Mutating a minibinder against a Streptomyces JmjC domain-containing protein

Our target was a JmjC domain-containing protein from Streptomyces.

Target sequence: MTVVAENSIASQFLARLWSAVLPTYMRAEEQQRVAHFVSAFDPAYLERLPLPLKGERSEAQTVALVDDAEFHREVSSDAIEAAYQERRRTRVYEGMDARSDGWYSVTALQLARLARCRVACSMYESSSGDRNIGAHVDQWLGAIVQMRGVKSWTLWPSADGEPQQIITRTGDVLLIPRDIKHEVTTPDYSVHLVFAFMTGQPIG

Starting binder sequence: MTLYEKQEDVVDLIAKLNEADDDKESAEVYIEKLKKEFKKFEEFYNENHDDDDDDDEEERLKEMLKDLVDLIVKSYKEDFED

This is the structural model for those sequences.
């Protein structure tokens, strides 16, 4: 794989991602609004992109098997597989931005330049029936790209308001500002990427 | 027409450029079209924005889109100039 191919993939991906979220990204950062961008990508395009699925480890990533608030981290393919088979849990591929030869690493670097903040990349892989991460908040603004399958989201943008229900399908993007409580269920096999923007928000 | 709607012309050319990335002649044509289309976007911005404005959001949009276009143009020049 040449540098030309990785840069080309990242440029195409970034153009579609950034054009979909750019106007809302600035408002979401300031207004605390969840945004769902339906069909920001052609599903067939995303399905062709290489991803390290089924618990494969790269040099720069750990895989956390997640059940509610319990994170069990492993660093070898055999240990990840054994832990998954012992109790089926969502696999969270951490530190994907640290892989210098992957298009998702190049994308994270380019996003960091454009947004002028650090951007981390992680991936969530779930099968139907897997245990999942519980309701939580994040200290960063998340741009979630649905890469495979379907995810169901419940979000609380206002503590006093009705929760928001969103279903993301392959090709969709979901933008979740920092400090918005959310939880997920996985009705069928699902893979999504998270680009975590470490914005310098004032203490509020 | 809003500035957000106007950006789609630029984004569409970025998509076409990426689809043509293995054909040097097509990529060079689309790079020039992209530069021209972004210039039209800037002219639209300038015609619809006053110096007295408090609309920093649209100025940031223009700046972020410019940075994206510049990155893409540079990336393609490096790919095709060796």
């Amino acid at each position: 794989m040449t540098v030309v191919a990785e840069n080309s993939i990242a440029s195409q991906f970034l153009a579609r991602l950034w054009s979909a979220v750019l106007p809302t990204y600035m408002r979401a950062e300031e207004q605390q609004r969840v945004a769902h961008f339906v069909s920001a990508f052609d599903p067939a395009y995303l399905e062709r992109l290489p991803l390290p699925l089924k618990g494969e480890r790269s040099e720069a990533q750990t895989v956390a098997l997640v059940d509610d608030a319990e994170f069990h981290r492993e660093v070898s393919s055999d240990a990840i597989e054994a832990a998954y088979q012992e109790r089926r849990r969502t696999r969270v591929y951490e530190g994907m931005d640290a892989r210098s030869d992957g298009w998702y690493s190049v994308t994270a670097l380019q996003l960091a330049r454009l947004a002028r903040c650090r951007v981390a990349c992680s991936m969530y892989e779930s099968s139907s029936g897997d245990r999942n991460i519980g309701a939580h908040v994040d200290q960063w603004l998340g741009a979630i790209v649905q890469m495979r399958g379907v995810k169901s989201w419940t979000l609380w943008p206002s503590a006093d308001g009705e929760p928001q229900q969103i279903i993301t399908r392959t090709g969709d993007v979901l933008l979740i500002p920092r400090d918005i409580k959310h939880e997920v269920t996985t009705p069928d096999y699902s893979v999504h990427l998270v680009f975590a923007f470490m914005t310098g928000q004032p203490i509020g | 027409m809003t500035l957000y709607e106007k950006q789609e012309d630029v984004v569409d050319l970025i998509a076409k450029l990426n689809e043509a990335d293995d054909d040097k002649e097509s990529a060079e044509v689309y790079i020039e079209k992209l530069k021209k289309e972004f210039k039209k976007f800037e002219e639209f911005y300038n015609e619809n924005h006053d110096d007295d404005d408090d609309d920093d959001e649209e100025e940031r949009l223009k700046e972020m889109l410019k940075d994206l276009v510049d990155l893409i143009v540079k990336s393609y020049k490096e790919d095709f100039e060796d």

Every structure and outcome here was computed by a model, and none was checked by measurement.

Honestly, the T2D/V11T/N18L mutant looked like an improvement in predicted binding. In the binder's first helix, Asn18 had only grazed the target's Ala15, whereas leucine lay against both Ala15 and Arg16. Thr11 rested on the target's Ser19 just as valine had, and loop position 2 made no lasting contact either way. The added nonpolar packing was the likeliest explanation, though the mutations were not separated. This mutant became the template, the design on which further mutations were made.

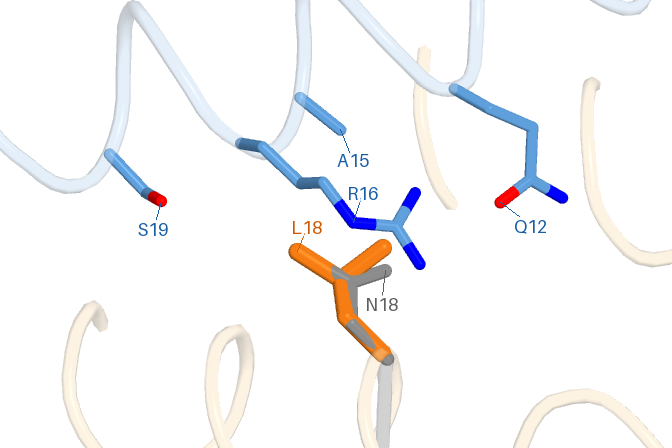
N18L near target Gln12, Ala15, Arg16 and Ser19, with the old binder laid onto the new pose, the old side chain gray, the new one orange and the target's residues blue. Only one of the repeated predictions is pictured each time, with dashes for its possible hydrogen bonds; a bond that most other predictions lack is treated as absent in the text.

L71F, applied to this template, yielded a binder predicted to be tighter. Position 71, in the binder's third helix, met the target's Ser11, Leu14 and Gln110 both before and after, so the broader aromatic ring probably filled the same site more completely. Elsewhere, binder Asp2 gained a salt bridge to target Arg27, and binder Gln7 a hydrogen bond to the backbone of target Pro23, while some packing was lost. Phe71 was carried forward.

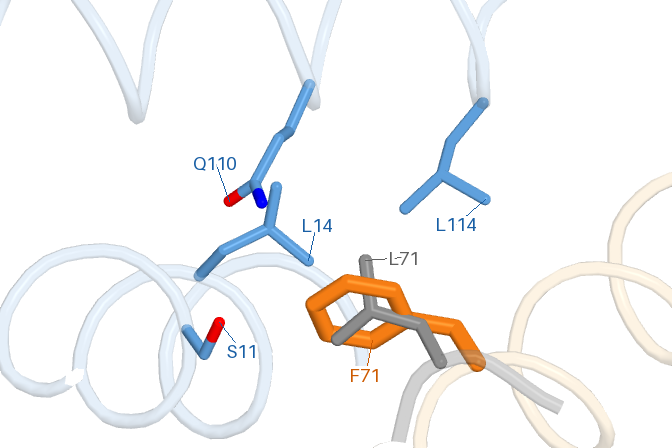
L71F with target Ser11, Leu14, Gln110 and Leu114.

Predicted affinity after M64R stood far below that of the template. Met64, in the third helix, had nestled among the target's Trp18, Leu22, Tyr25, Met26 and Ala115. Arginine kept Met26 and Ala115 and hydrogen-bonded to the Ala115 backbone, but let go of the rest. A charged group was presumably a poor occupant for so greasy a patch, and we kept methionine.

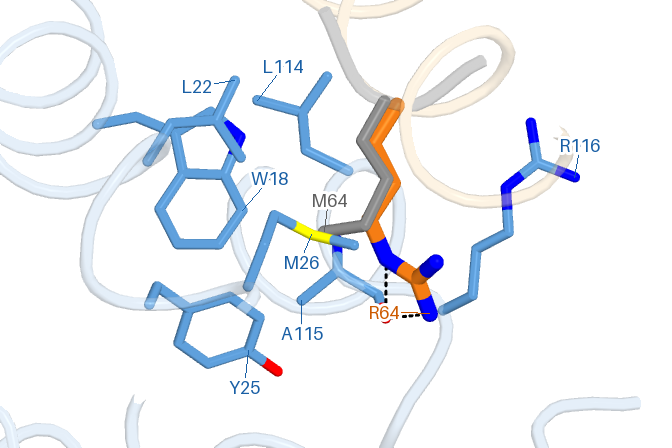
M64R with target Trp18, Leu22, Tyr25, Met26, Ala115 and their neighbors.

Let's talk about E8D/E57M/F71M. It badly hurt predicted binding and was dropped. At binder position 71, methionine touched the target's Leu14 and Ala15 but lost the ring's hold on Ser11 and Gln110. In the first helix, the shorter Asp8 scarcely reached target Pro23, where glutamate had packed. In the third, Met57 stayed on target Met26 and removed a negative charge near target Glu30. Losing the ring seemed the main suspect, although Asp8 may have contributed.

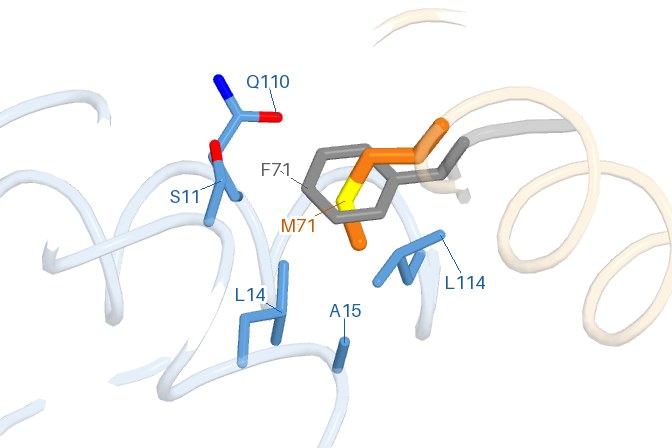
F71M with target Ser11, Leu14, Ala15, Gln110 and Leu114.

The E8A/L18M/R60Q mutant looked like a step backward in the model. The binder's Met18 reproduced leucine's contacts with target Ala15 and Arg16, and its Gln60, in the third helix, leaned on target Met26 as arginine had. Ala8, however, no longer reached target Pro23. Binder Gln7 and Thr11 also lost contacts with that proline, and the Asp2 salt bridge disappeared. The first helix may have loosened, but no single mutation could be blamed, and the template stayed.

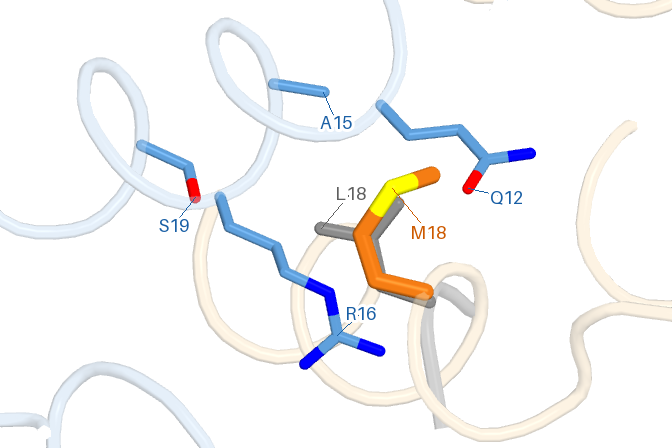
L18M with target Gln12, Ala15, Arg16 and Ser19.

Q7N/L65R yielded a binder predicted to be much looser, and the model could not place it on the target with confidence. In the template, first-helix Gln7 had packed against the target's Pro23 and hydrogen-bonded to its backbone, while third-helix Leu65 had touched the target's Leu22. Asparagine may have been too short, and arginine would have brought charge to a nonpolar contact, but without a reliable structure these remained guesses. Neither was kept.

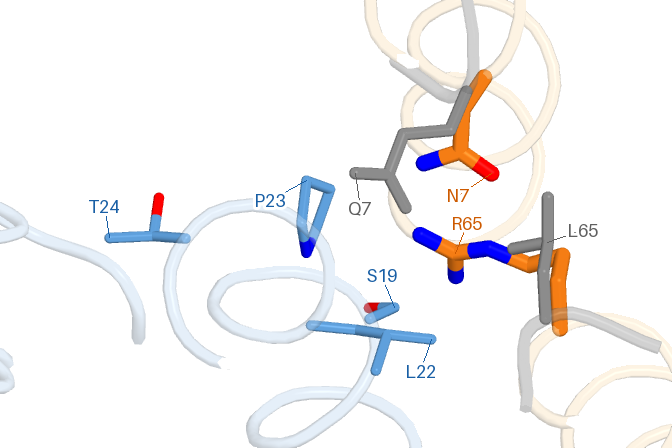
Q7N and L65R with target Ser19, Leu22, Pro23 and Thr24.

Computed affinity after F71S fell far below the template's, again with no trustworthy placement of the binder. This time a single mutation was responsible. A small, polar serine could hardly cover the target's Ser11, Leu14 and Gln110 as phenylalanine had, which suggested that the interface depended on nonpolar bulk here. Phe71 stayed.

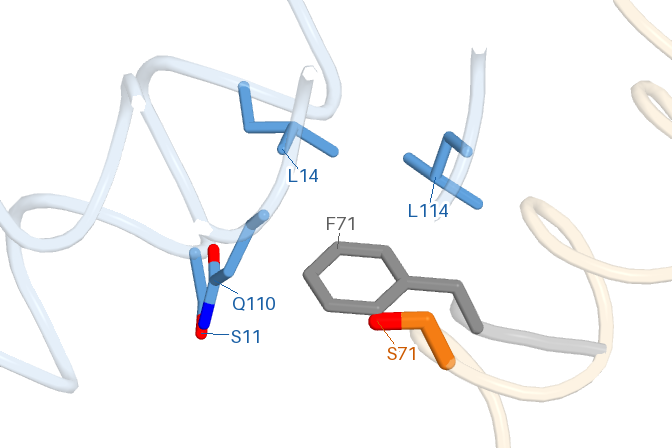
F71S with target Ser11, Leu14, Gln110 and Leu114.

Now let's talk about S75N. It left predicted binding about where it was. Ser75, farther along the binder's third helix, had only brushed the target's Ser11, while asparagine packed against it and formed a hydrogen bond. Such a bond may merely replace one that both partners could make with water, so a new contact need not bring a gain. We kept serine.

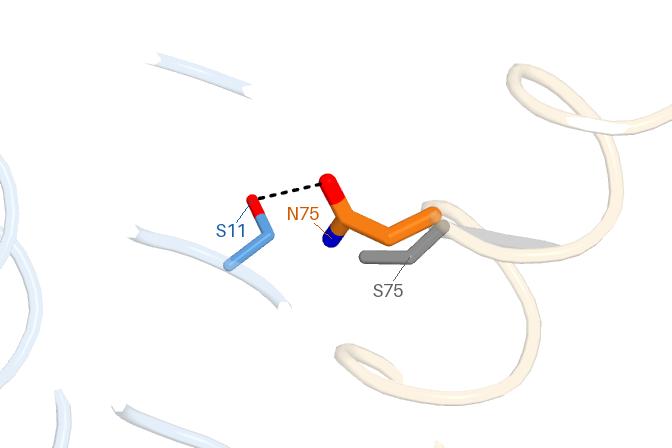
S75N with target Ser11.

Honestly, the E57H/M64L/D67E mutant looked like a large step backward, with no dependable predicted complex. All of these mutations lay in the third helix. In the template, Glu57 had touched target Met26, Met64 had filled the patch around target Trp18 and Leu22, and Asp67 had formed a salt bridge with target Arg116. Branched leucine may have lacked methionine's reach and flexibility, but either of the other mutations could have mattered too. The template was unchanged.

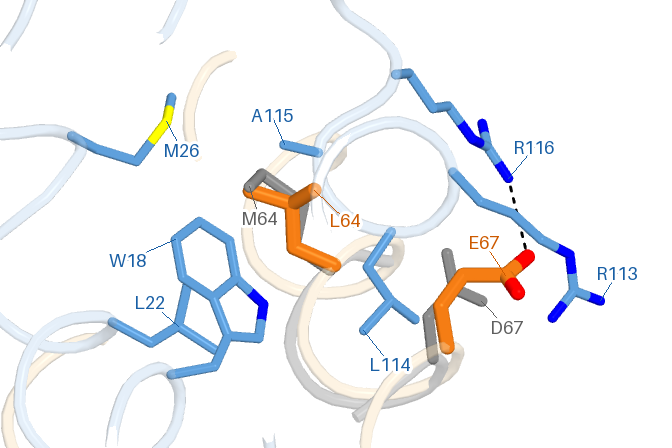
M64L and D67E with target Trp18, Leu22, Met26, Arg116 and their neighbors.

A15Q/D21W, applied to the template, yielded a tighter binder in the prediction. Neither binder position had been in regular contact with the target. Now Gln15, in the first helix, hydrogen-bonded to the target's Ser19, and Trp21, in the following loop, lay against the target's Gln12. Binder Ser75 and Asp79 also gained hydrogen bonds to target Ser11 and Ser8, while the Asp2 salt bridge and the Gln7 hydrogen bond were lost. The longer side chains seemed to extend the interface, and the pair entered the template together.

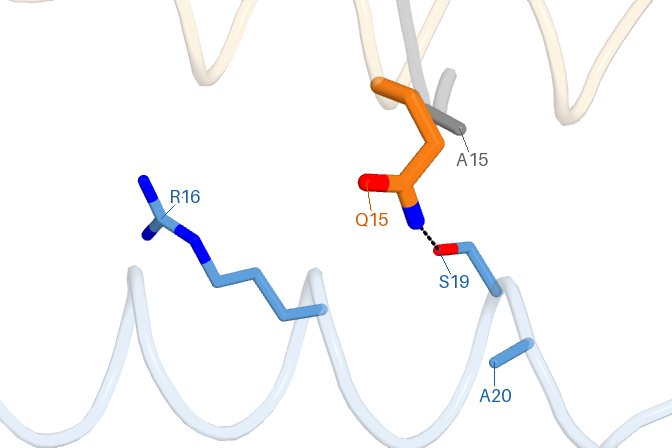
A15Q with target Arg16, Ser19 and Ala20.

Modelled affinity after E57K/I72L stood below that of the template. You might have expected otherwise, since binder Glu57 had sat near the like charge of target Glu30, and lysine turned that into a salt bridge. But in the third helix, Leu72 hardly met target Ala15, where isoleucine had packed, and binder Tyr4 and Phe71 lost contacts with target Pro23 and Leu114. Whatever the salt bridge offered was apparently outweighed, and both mutations were discarded.

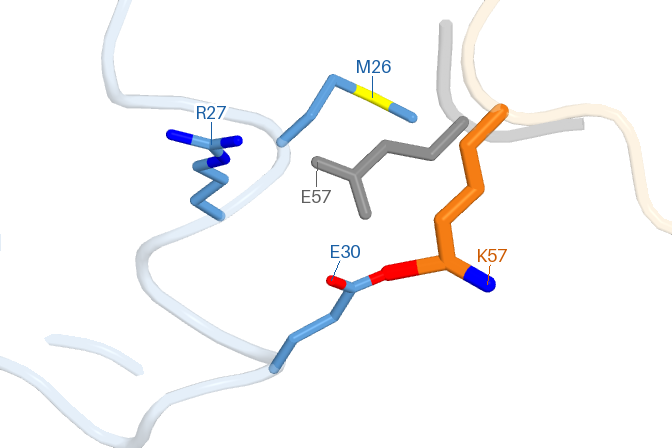
E57K with target Met26, Arg27 and Glu30.

Let's turn to Q7M. It made no real difference to predicted binding. The binder's Gln7 had rested on target Pro23, and the nonpolar methionine reached Leu22 as well. Meanwhile, binder Leu65 lost that same Leu22, and Ser75 lost its hydrogen bond to target Ser11. The gains and losses may simply have cancelled, and glutamine remained.

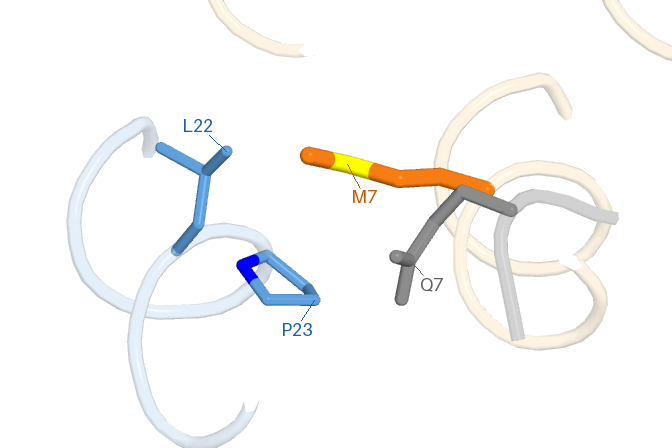
Q7M with target Leu22 and Pro23.

The L18Y/E57Y/M64Q mutant looked like a major setback for predicted binding. The binder's Tyr18 retained leucine's packing on target Gln12, Ala15 and Arg16, and its Tyr57 picked up target Met26 and Arg27. Gln64 hydrogen-bonded to the backbone of target Leu114 but surrendered Trp18, Tyr25 and Ala115, and binder Trp21, Glu63 and Phe71 also lost contacts. As with arginine, a polar group at 64 probably suited the patch poorly, though it was not tested alone. We stayed with the template.

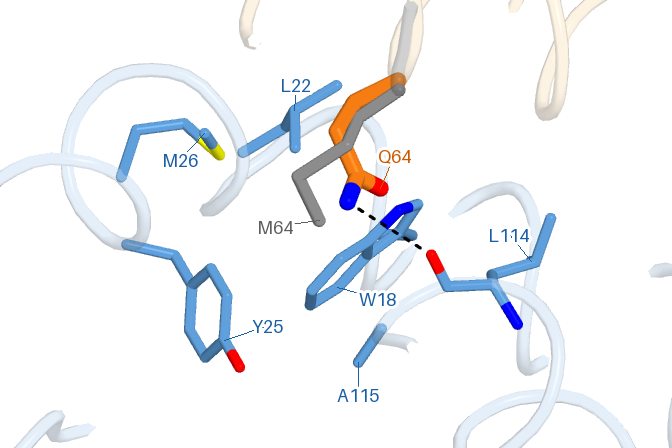
M64Q with target Trp18, Leu22, Tyr25, Met26, Leu114 and Ala115.

L61F, applied on its own, yielded a binder expected to hold the target more tightly. Leu61, a turn from Met64 in the third helix, had touched the target's Leu22 and Met26. Phenylalanine kept both and added Pro23. Aromatic faces often pack well against proline rings, and the larger side chain plausibly covered more of this nonpolar surface. Phe61 joined the template.

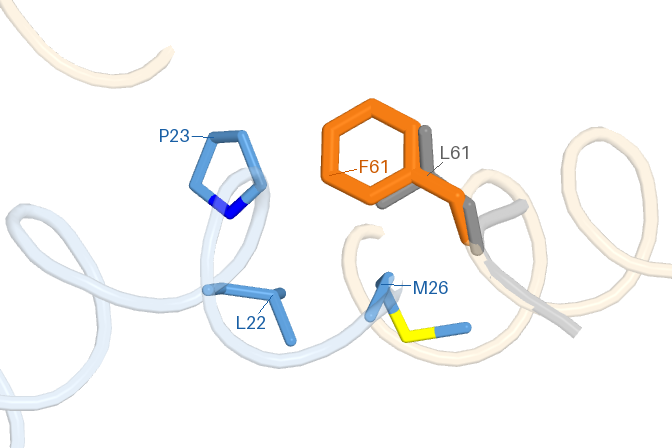
L61F with target Leu22, Pro23 and Met26.

Predicted affinity after L68Y/I72Q/D79N stood far below the template's. Along the binder's third helix, Tyr68 kept leucine's packing on target Trp18 and Ser19, reached Leu114, and added hydrogen bonds to Ser19 and the Ala15 backbone. However, Gln72 only skimmed target Ser11 and Ala15, and Asn79 lost aspartate's hydrogen bond to target Ser8. Tyrosine may have crowded the interface, or its neighbors' losses may have dominated. None of these mutations was retained.

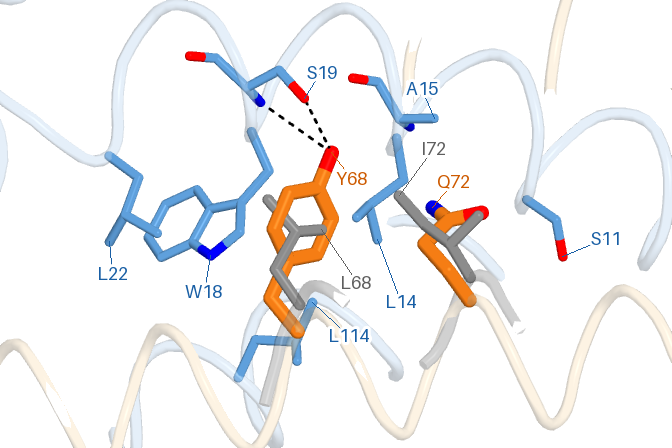
L68Y and I72Q with target Ser11, Ala15, Trp18, Ser19 and their neighbors.

Let's talk about E57L. It left modelled binding essentially unchanged. In this template, the binder's Glu57 made a salt bridge with target Arg27 while sitting close to target Glu30. Leucine removed attraction and repulsion together, and made only glancing contact with target Met26 and Glu30. The position thus appeared to contribute little on balance, hinting that earlier mutants involving it had suffered from their other mutations. Glutamate stayed.

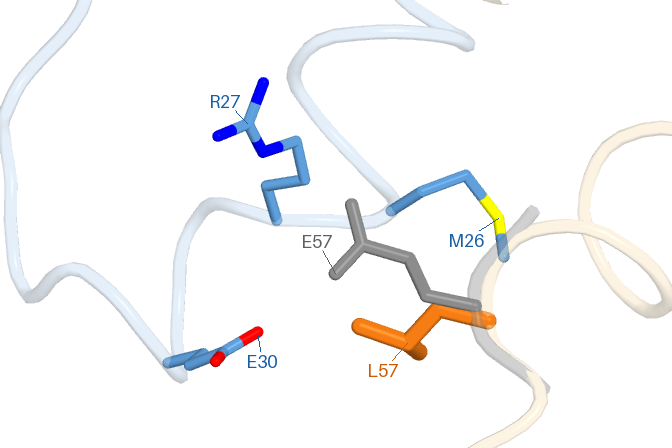
E57L with target Met26, Arg27 and Glu30.

Honestly, the E8K/E19D/I72V mutant looked like an improvement in computed affinity. In the binder's first helix, Asp19 formed a salt bridge with target Arg16, where glutamate had made no persistent contact, and Gln15 gained a hydrogen bond to the Arg16 backbone. Position 8 stayed clear of the target before and after. Val72 had less contact with target Ala15 than isoleucine had, and binder Met64 slipped off target Trp18. The new interactions with Arg16 offered the best explanation, though none was isolated. This mutant became the template.

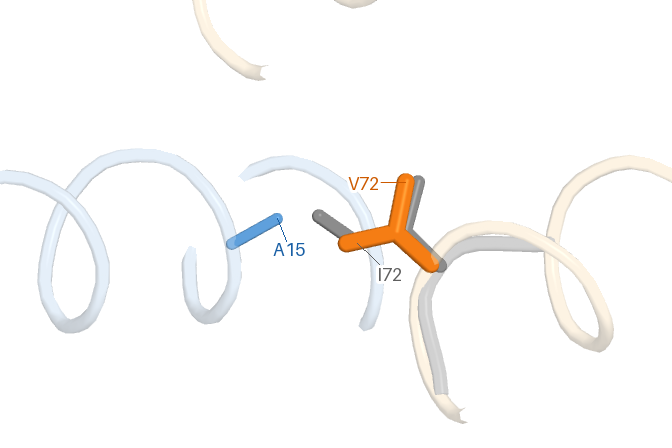
I72V with target Ala15.

That mutant was the best design overall, with a confidently modelled interface and predicted binding far better than at the start. It carried T2D/E8K/V11T/A15Q/N18L/E19D/D21W/L61F/L71F/I72V.

Final binder sequence: MDLYEKQKDVTDLIQKLLDAWDDKESAEVYIEKLKKEFKKFEEFYNENHDDDDDDDEEERFKEMLKDLVDFVVKSYKEDFED

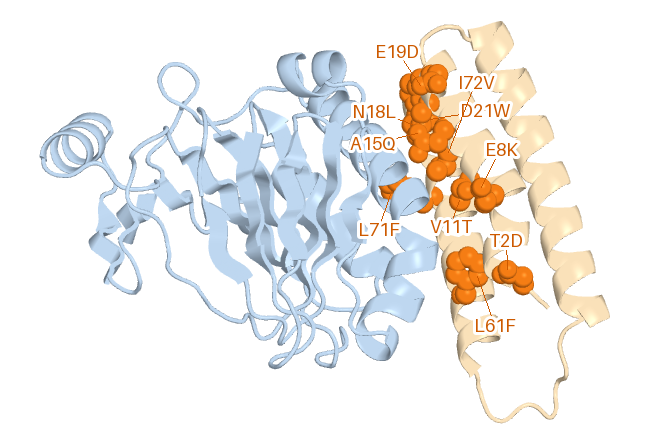
The whole final complex, with the target pale blue, the binder pale orange and the side chains that differ from the start as orange spheres.

So what did this target want? Above all, the predictions favored nonpolar packing from the binder's third helix. That meant phenylalanine at 61 over the target's Leu22, Pro23 and Met26, flexible methionine at 64 against Leu22, Met26 and Ala115, and phenylalanine at 71 against Ser11, Leu14, Gln110 and Leu114. These had the firmest evidence, from single mutations. Leucine at 68 rested on the target's Trp18 and Ser19, and acidic residues at 63 and 67 paired with its Arg116.

On the binder's first helix and adjoining loop, the predictions favored glutamine at 15 to hydrogen-bond with target Ser19, leucine at 18 against Ala15 and Arg16, aspartate at 19 to pair with Arg16, and tryptophan at 21 against Gln12, although each arrived alongside other mutations. Binder positions 7, 57 and 75 each tolerated a substitution without benefit.

The predictions argued against a positive charge at 64 or a small polar residue at 71 and, less directly, against other replacements for Met64 and polar substitutions at 65 or 68. They also cautioned against giving up nonpolar packing for a hydrogen bond or salt bridge, since several mutants gained one and were still predicted to bind more weakly.